# A nanobody against a UspA domain protein from Oleidesulfovibrio

The starting design, a 116-residue nanobody, sat across a helix and the neighbouring loops of a UspA domain-containing protein from Oleidesulfovibrio. All structures and binding outcomes here were computed, and none of these nanobodies was made or measured.

Target sequence: MAFKKILLAVDGSSNSRFAMRHAVALARCSEGQVVLMHCFGEVPNLIGGAARTEIAAEMHKNAEEMIQVFREDLEREGVKFTVRIEHGKPSDTIVEVADDEKCDVIVMGSRGLNDFEGMLLGSVAHRVLSMSGVPVLVSR

Starting nanobody: EVQLVESGGGQVETGGSLRLSCQASGSTSSIVFVAWFRQRPGKEREFVATILIRKGTGTYGSSVKGRFTISRDNAKSTVYLQMNSLKPEDTAVYYCYARQYSISSWGQGTQVTVSS

Modelled complex:
């Protein structure tokens, strides 16, 4: 039986909230758990030195604050979960974390903050669908 | 979604000053940092300056340190680049860049031309 370890990839978009609800439903049906994940992206390569270190720290702090909302919701729902905050290219990182954590499904929003309203499928979701070795549930 | 609009570019003589503005619109509350990059004629894009929005701390590339100052006005969602003691080698298209979680946003670029 599948869907016992669910990667929930979120950003600050409204579609991430829909994705969370679907991940909770899957975890309840399977008596499984959620790996709650956020990727805050790469620091531009052109920025180096102490500036790069300070930016990375601030981005991580910003990511912690954003993900706290989802953490609180998962706690309220009584779902077993762990948290991964990553940096890097979101599509690559989502697939890599899913493999590393041995997730059997990826759940994510159809569009993120960088996608315009009316777009059917955002660029990150499109790339994850093309690269994933497990089922991908795209929520809207 | 954040949109960035640069302004303040133009022509100036060597030794002059210009102030560039980068105004952000849309969902700006989660912007972590803003940076200026520039692309000089025939060269690759290079880092100029960056500012952490929460702290207000500015950091500069070596070629502009001491001459340029980056600042922000959070109430106006605007970041400024004050460019003093301009030199011909500062001639470039200047781009504003903002980061919001994993989302990168770029402005359209504004031309700065420093004449001899």
């Amino acid at each position: 039986m599948a869907f016992k370890k669910i990667l929930l990839a979120v950003d600050g978009s409204s579609n991430s909230r829909f994705a969370m609800r679907h991940a909770v439903a899957l975890a309840r049906c399977s008596e499984g758990q959620v790996v709650l994940m956020h990727c805050f992206g790469e620091v531009p390569n052109l920025i180096g030195g102490a500036a790069r270190t300070e930016i990375a720290a601030e981005m991580h702090k910003n990511a912690e604050e954003m993900i706290q909302v989802f953490r609180e919701d998962l706690e309220r729902e009584g779902v077993k979960f762990t948290v991964r905050i990553e940096h890097g290219k979101p599509s690559d990182t989502i697939v890599e974390v899913a493999d590393d954590e041995k997730c059997d499904v990826i759940v994510m929003g159809s569009r993120g903050l960088n996608d315009f309203e009316g777009m059917l499928l955002g660029s990150v979701a499109h790339r994850v669908l093309s690269m994933s070795g497990v089922p991908v549930l795209v929520s809207r | 979604e954040v949109q960035l609009v640069e302004s303040g570019g133009g022509q100036v003589e060597t030794g002059g000053s210009l102030r560039l503005s980068c105004q952000a619109s849309g969902s700006t509350s989660s912007i972590v940092f803003v940076a200026w990059f520039r692309q000089r004629p025939g060269k690759e894009r290079e880092f100029v300056a960056t500012i952490l929005i929460r702290k207000g701390t500015g950091t500069y590339g070596s070629s502009v340190k001491g001459r340029f100052t980056i600042s922000r006005d959070n109430a106006k969602s605007t970041v400024y680049l004050q460019m003093n003691s301009l030199k011909p080698e500062d001639t470039a298209v200047y781009y504003c860049y903002a980061r919001q979680y994993s989302i990168s946003s770029w402005g359209q670029g504004t031309q700065v031309t420093v004449s001899s």

Numbering runs sequentially along each chain rather than by an antibody scheme. The nanobody's CDR1 and CDR2 lay along the target helix from A51 to M66, with CDR2's R54 forming salt bridges to target E58 and E65. Framework residues F37, R45 and F47 covered a hydrophobic target loop at L46 and I47, while CDR3 reached toward target H38, F40, L113 and N114.

Every substitution below was in the nanobody. Each mutant was compared with its parent, the best design up to that point.

## CDR3 and the helix face

The first mutant, S102R with I103Y in CDR3, performed about as well as the start in silico and was not kept. Where serine had rested on target F40, arginine also reached P90 and formed a salt bridge with D11. The tyrosine kept isoleucine's contacts with target L113 and N114 and hydrogen bonded to D11 and the L113 backbone. Burying polar groups costs solvation, which may have offset the new bonds.

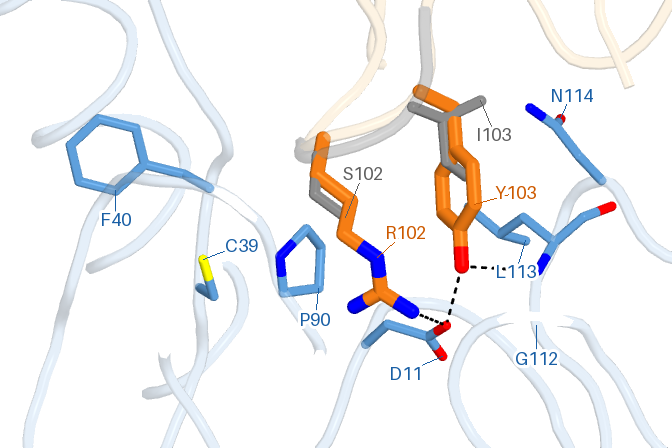
S102R and I103Y near target D11, F40, L113 and N114, with old side chains in gray, new ones in orange and target residues in blue. Only one of the repeated predictions is pictured each time, with dashes for its possible hydrogen bonds; only those that persist from model to model count as bonds in the text.

V32I in CDR1 with Y101S in CDR3 came out ahead in the prediction and became the parent. Isoleucine met the same target residues as valine, E58, M59 and N62, with an extra carbon. Serine gave up the tyrosine's packing against target H38, N62, M66 and L113, while the nanobody's R99 gained a hydrogen bond to the target's G41 backbone. Better filling at 32 or relief from a bulky ring at 101 could have been responsible.

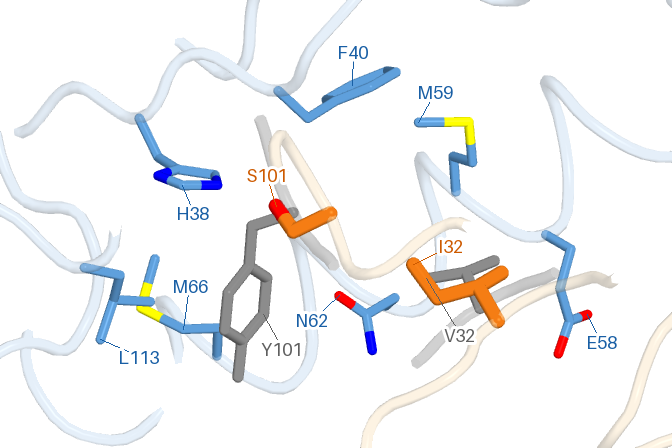
Y101S and V32I with target H38, E58, M59, N62 and M66.

Combining I32L with the CDR2 substitutions L52I and R54Y gave a mutant that underperformed in silico. Leucine held only target N62, losing E58 and M59, although I52 added E54 to its helix contacts. Tyrosine hydrogen bonded to target E58 and K61 but could not replace arginine's salt bridges to E58 and E65. Poorer packing and lost charge pairing were both plausible causes.

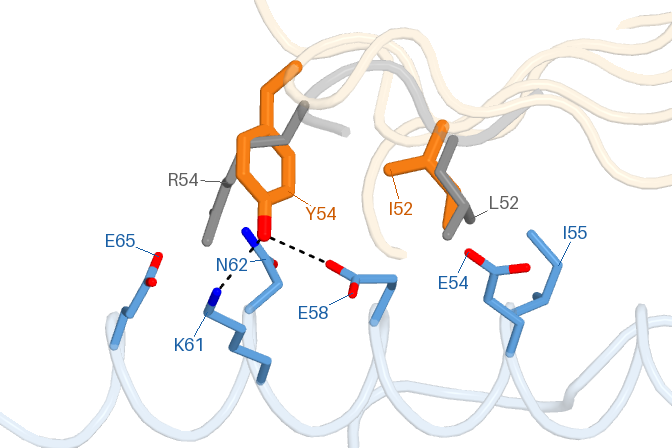
R54Y and L52I beside target E54, I55, E58, K61 and E65.

The mutant with S102T and I103S outperformed the parent in silico and replaced it. Position 102 still hydrogen bonded to target N114, with threonine using its backbone. Serine at 103 exchanged isoleucine's packing on target L113 and N114 for a hydrogen bond to N114, and the nanobody's S101 gained one to target H38. Small hydroxyl side chains seemed to suit this polar edge.

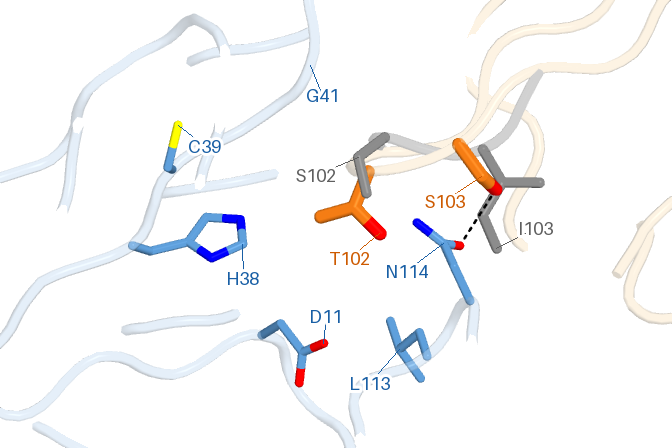
S102T and I103S near target H38, L113 and N114.

## The base of CDR3 and the surface around H38

Y97L with R99L, at the base of CDR3, fell far behind in the prediction. L97 still touched target P44 and L99 still touched M59, but the arginine's contact with G41 and its hydrogen bond to the E42 backbone disappeared. The whole pose shifted, drawing the nanobody's I32 off target E58 and M59. The original pair may have helped set the docking angle.

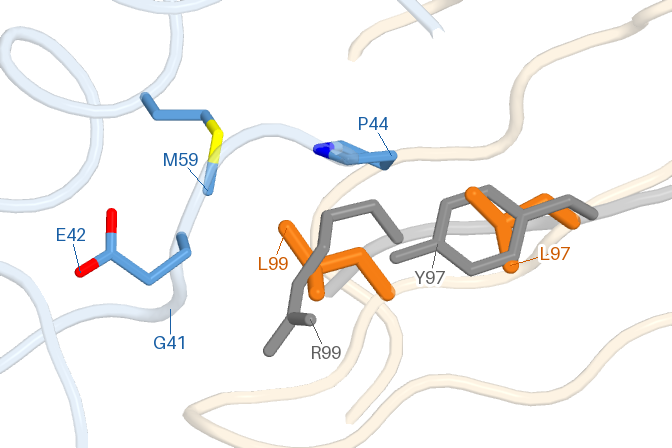
R99L and Y97L with target G41, E42, P44 and M59.

I32F, L52Y and S101Q together underperformed badly in silico. No reliable pose emerged, so there were no new contacts to read. The parent's I32 and L52 had fitted against the target helix, and its S101 had bonded to target H38 and G41. All the replacements were larger, which made crowding a reasonable guess.

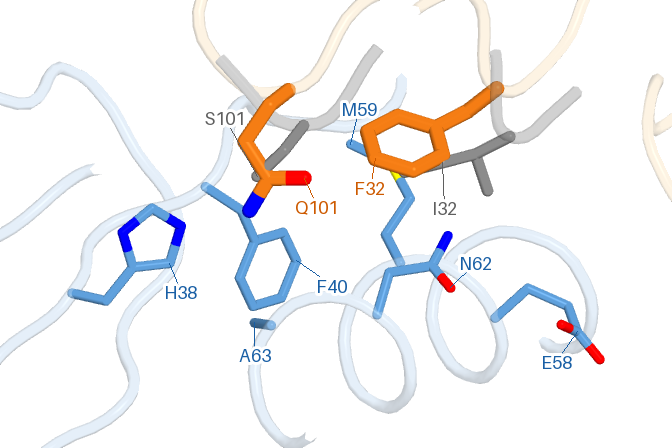
S101Q and I32F with target H38, F40, E58, M59 and N62.

Next came T50L in CDR2 with R99Q and S101R, which came out ahead in the prediction and was carried forward. Leucine extended threonine's contact with target I55 to I47, joining the helix to the hydrophobic loop. Glutamine kept target M59 but let go of G41 and E42, so those arginine contacts were apparently dispensable here.

R101 retained serine's hydrogen bond to target H38 and the backbone pairing with G41. It also lay against target H38, N62, A63 and M66 and hydrogen bonded to N62 and the D11 backbone. A long aliphatic stem with a polar tip looked well matched to this mixed pocket, though the gain belonged to the substitutions as a set.

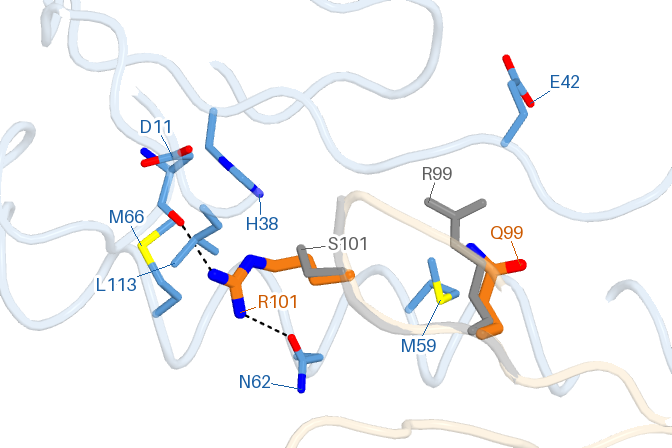
S101R and R99Q among target D11, H38, E42, M59, N62 and M66.

With R54K and R101K, the mutant came out far behind in the prediction. K54 only grazed target E58 and E65, where arginine had formed salt bridges, and K101 kept just the backbone pairing with target G41. Since the charges were unchanged, arginine's reach and broad hydrogen-bonding head probably mattered at one or both sites.

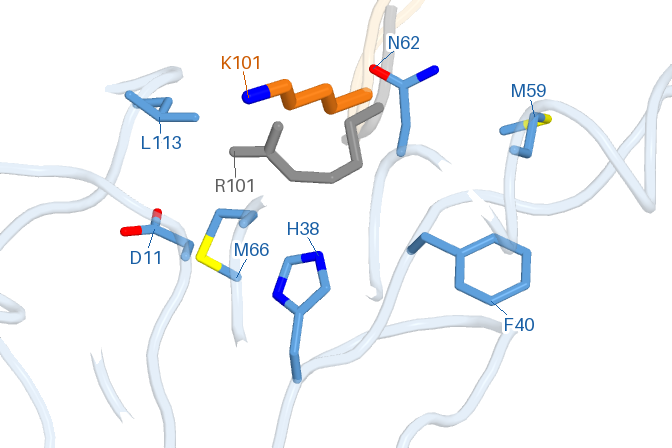
R101K with target D11, H38, N62 and M66.

## CDR2 and the hydrophobic loop

L52V with S103G made little difference in silico, and the parent stayed. Valine touched target E54 and E58 just as leucine had. Glycine lost the hydrogen bond to target N114, and the nanobody's R54 lost its salt bridge to E65, so neither interaction appeared essential.

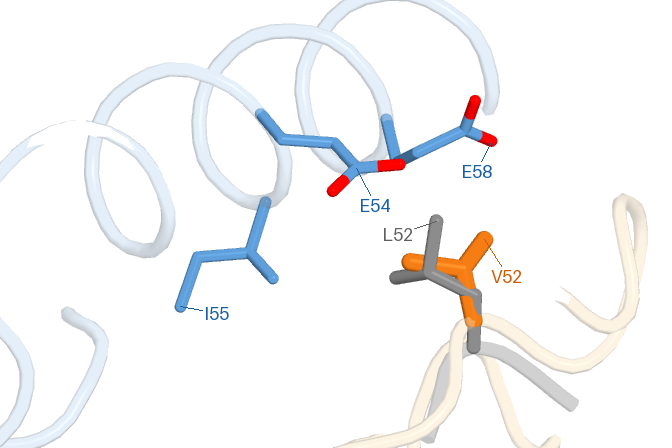
L52V against target E54, I55 and E58.

The mutant carrying F33I, T57V and Y97N underperformed by a wide margin in silico. In CDR1, phenylalanine had spanned target V43, I47 and I55, whereas isoleucine reached only I55 and M59. Asparagine scarcely met target P44, on which the tyrosine had rested, and V57 lost a marginal contact with E54. Stripping aromatic cover from the hydrophobic loop was the likeliest cause.

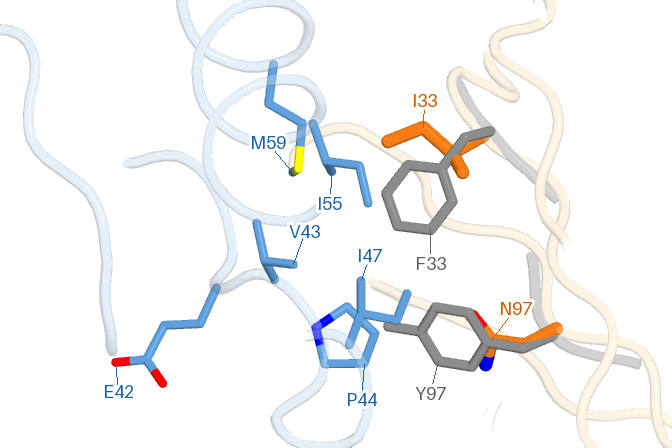
F33I and Y97N beside target V43, P44, I47, I55 and M59.

I32A, Y97F and T102P also finished far behind in the prediction, and no convincing pose was found. Alanine shortened a side chain that had packed on the target helix, and phenylalanine removed a hydroxyl from the ring beside target P44. Proline lacked threonine's hydroxyl and backbone NH, at a position that had hydrogen bonded to target N114. Any of these could have contributed.

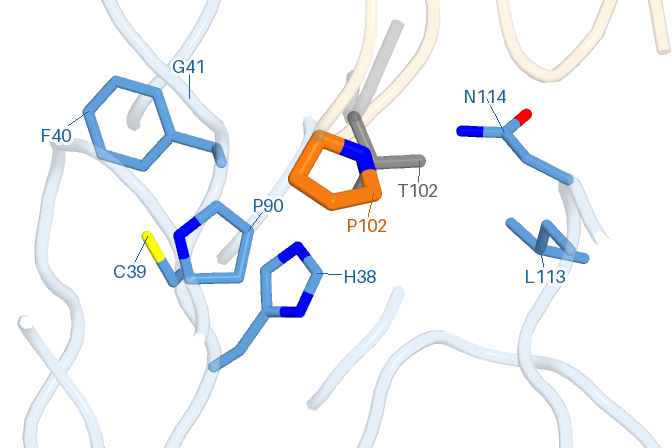
T102P near target H38, F40, L113 and N114.

## Position 101 and its surroundings

T57S with R101L came out roughly level in the prediction and was not adopted. Serine, like threonine, only brushed target E54. Leucine lost arginine's side-chain hydrogen bonds but kept its packing on target H38, N62, A63 and M66 and added F40. Filling this pocket thus seemed able to stand in for the polar bonds, and a positive charge was not required.

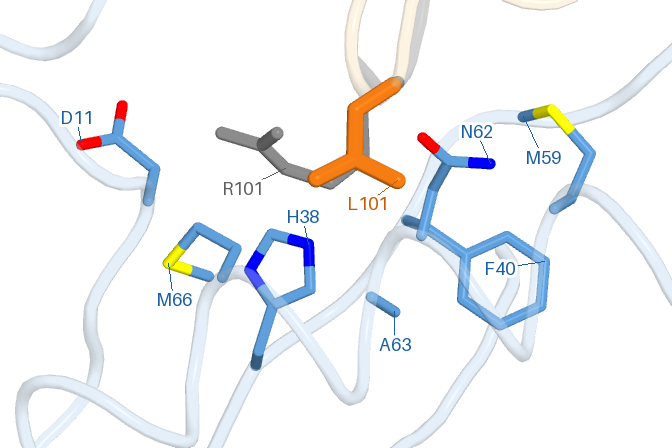
L101, from the R101L substitution, with target H38, F40, N62, A63 and M66.

Pairing R101Y with T102S produced a mutant that greatly underperformed in silico. Tyrosine touched target H38, N62, M66 and L113, as it had at the start, but missed A63 and made none of arginine's side-chain hydrogen bonds. S102 lost threonine's bonds to target N114. The nanobody's R54 also lost its salt bridge to target E58, suggesting that the disturbance had spread to the helix.

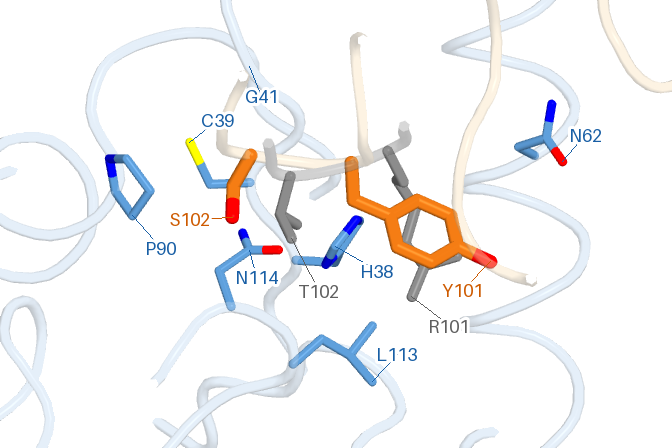
R101Y and T102S with target H38, G41, N62, L113 and N114.

I32V with R101F trailed the parent by a long way in the prediction. Valine kept target E58 and M59 but no longer reached N62. Phenylalanine retained only the backbone pairing with target G41, so both positions had let go of N62. The rigid ring apparently failed to settle where arginine had lain.

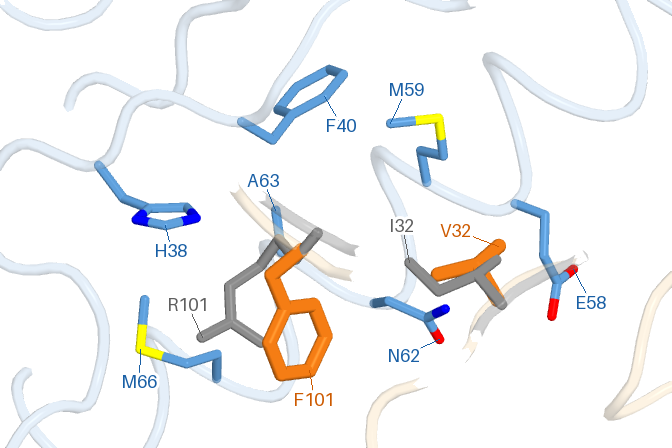
R101F and I32V with target H38, E58, M59, N62 and M66.

## CDR1 and the junction of loop and helix

The F33M, L52V and S103I mutant underperformed in silico. Methionine held target I55 but lost V43 and I47. Valine preserved leucine's helix contacts, while I103 packed against target N114 instead of hydrogen bonding to it. Because L52V had been tolerated in an earlier mutant, suspicion fell on positions 33 and 103.

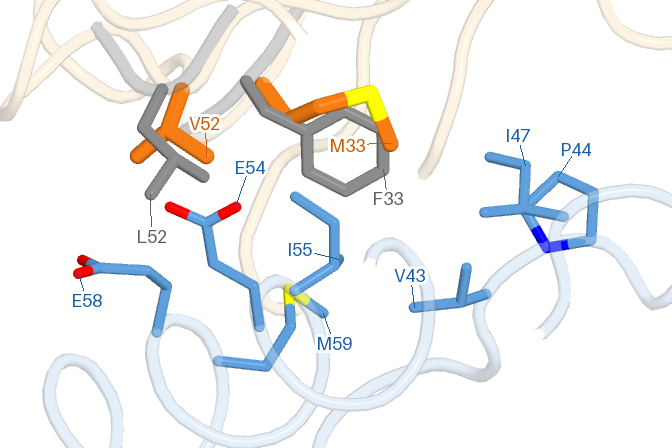
F33M and L52V beside target V43, I47, E54, I55 and E58.

F33W, together with Q100V in CDR3, came out behind in the prediction. Tryptophan kept target I47 and I55 and gained P44 and M59 but lost V43, and the nanobody's F37 came away from P44. Position 100 hardly touched target M59 with either side chain. The larger ring may have displaced its neighbours, although valine could also have altered the shape of CDR3.

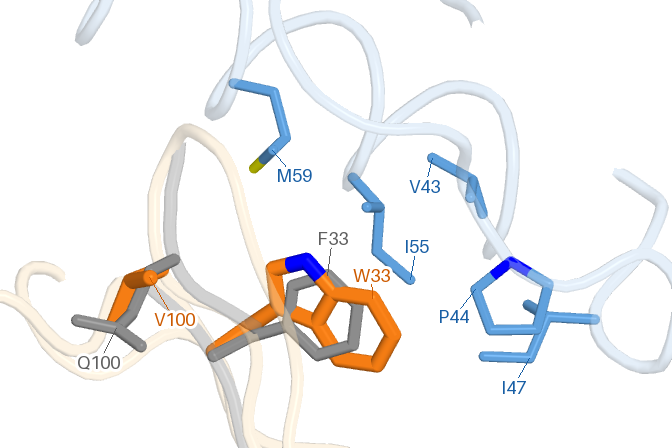
F33W and Q100V with target V43, P44, I47, I55 and M59.

I32L combined with R101F underperformed severely in silico. Leucine touched only target M59, again covering less of the helix than isoleucine. Phenylalanine leaned on target H38 and L113, away from N62, A63 and M66, and the nanobody's R54 lost its salt bridge to target E58. Both new side chains appeared poorly shaped for their sites.

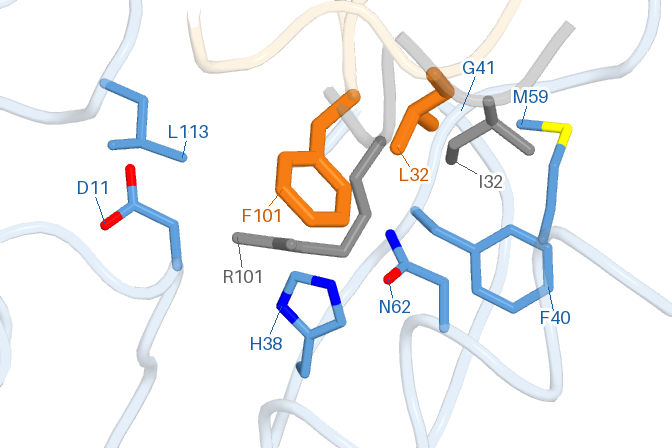
R101F and I32L with target H38, M59, N62 and L113.

L50I with R101L fell behind in the prediction. Isoleucine kept target I55 but lost I47, while L101 traded arginine's side-chain hydrogen bonds for the same packing as before. R101L had been roughly neutral alongside T57S, so the broken link between loop and helix at position 50 was the more likely cause.

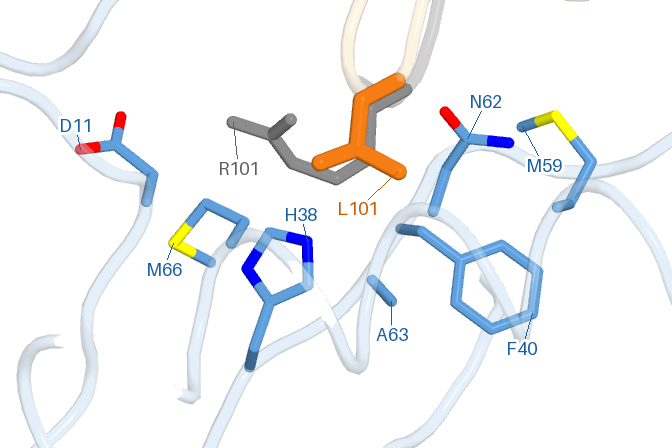
R101L among target D11, H38, F40, N62 and M66.

## What the target wants from a binder

The best design overall was the parent established by T50L, R99Q and S101R. It differed from the start by V32I, T50L, R99Q, Y101R, S102T and I103S, and it came out far ahead in the prediction, with a confidently modelled interface.

Final nanobody: EVQLVESGGGQVETGGSLRLSCQASGSTSSIIFVAWFRQRPGKEREFVALILIRKGTGTYGSSVKGRFTISRDNAKSTVYLQMNSLKPEDTAVYYCYAQQRTSSSWGQGTQVTVSS

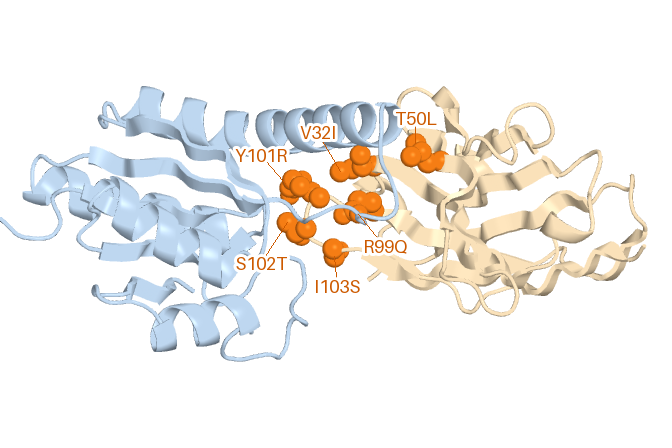
The whole final complex, with the target in pale blue, the nanobody in pale orange and side chains that differ from the start as orange spheres.

The predictions favored hydrophobic cover over target V43, P44, L46, I47 and I55, supplied by the nanobody's F33, L50 and Y97 and its unvaried framework. Along the target helix, they favored isoleucine at binder position 32, against E58, M59 and N62, and arginine at 54, facing the acidic E58 and E65. Binder position 52 accepted leucine or valine.

In CDR3, the predictions favored glutamine at 99 beside target M59, and at 101 a non-aromatic side chain filling the pocket lined by target H38, N62, A63 and M66. Arginine did this with added hydrogen bonds, and leucine was comparable. Beside target N114, they favored threonine at 102 and a small residue at 103.

Since substitutions always came in groups, the things to avoid are inferences: aromatic rings at 101, lysine in place of the interface arginines, proline at 102, a side chain of different size or branching at 32, 33 or 50, and loss of the tyrosine at 97.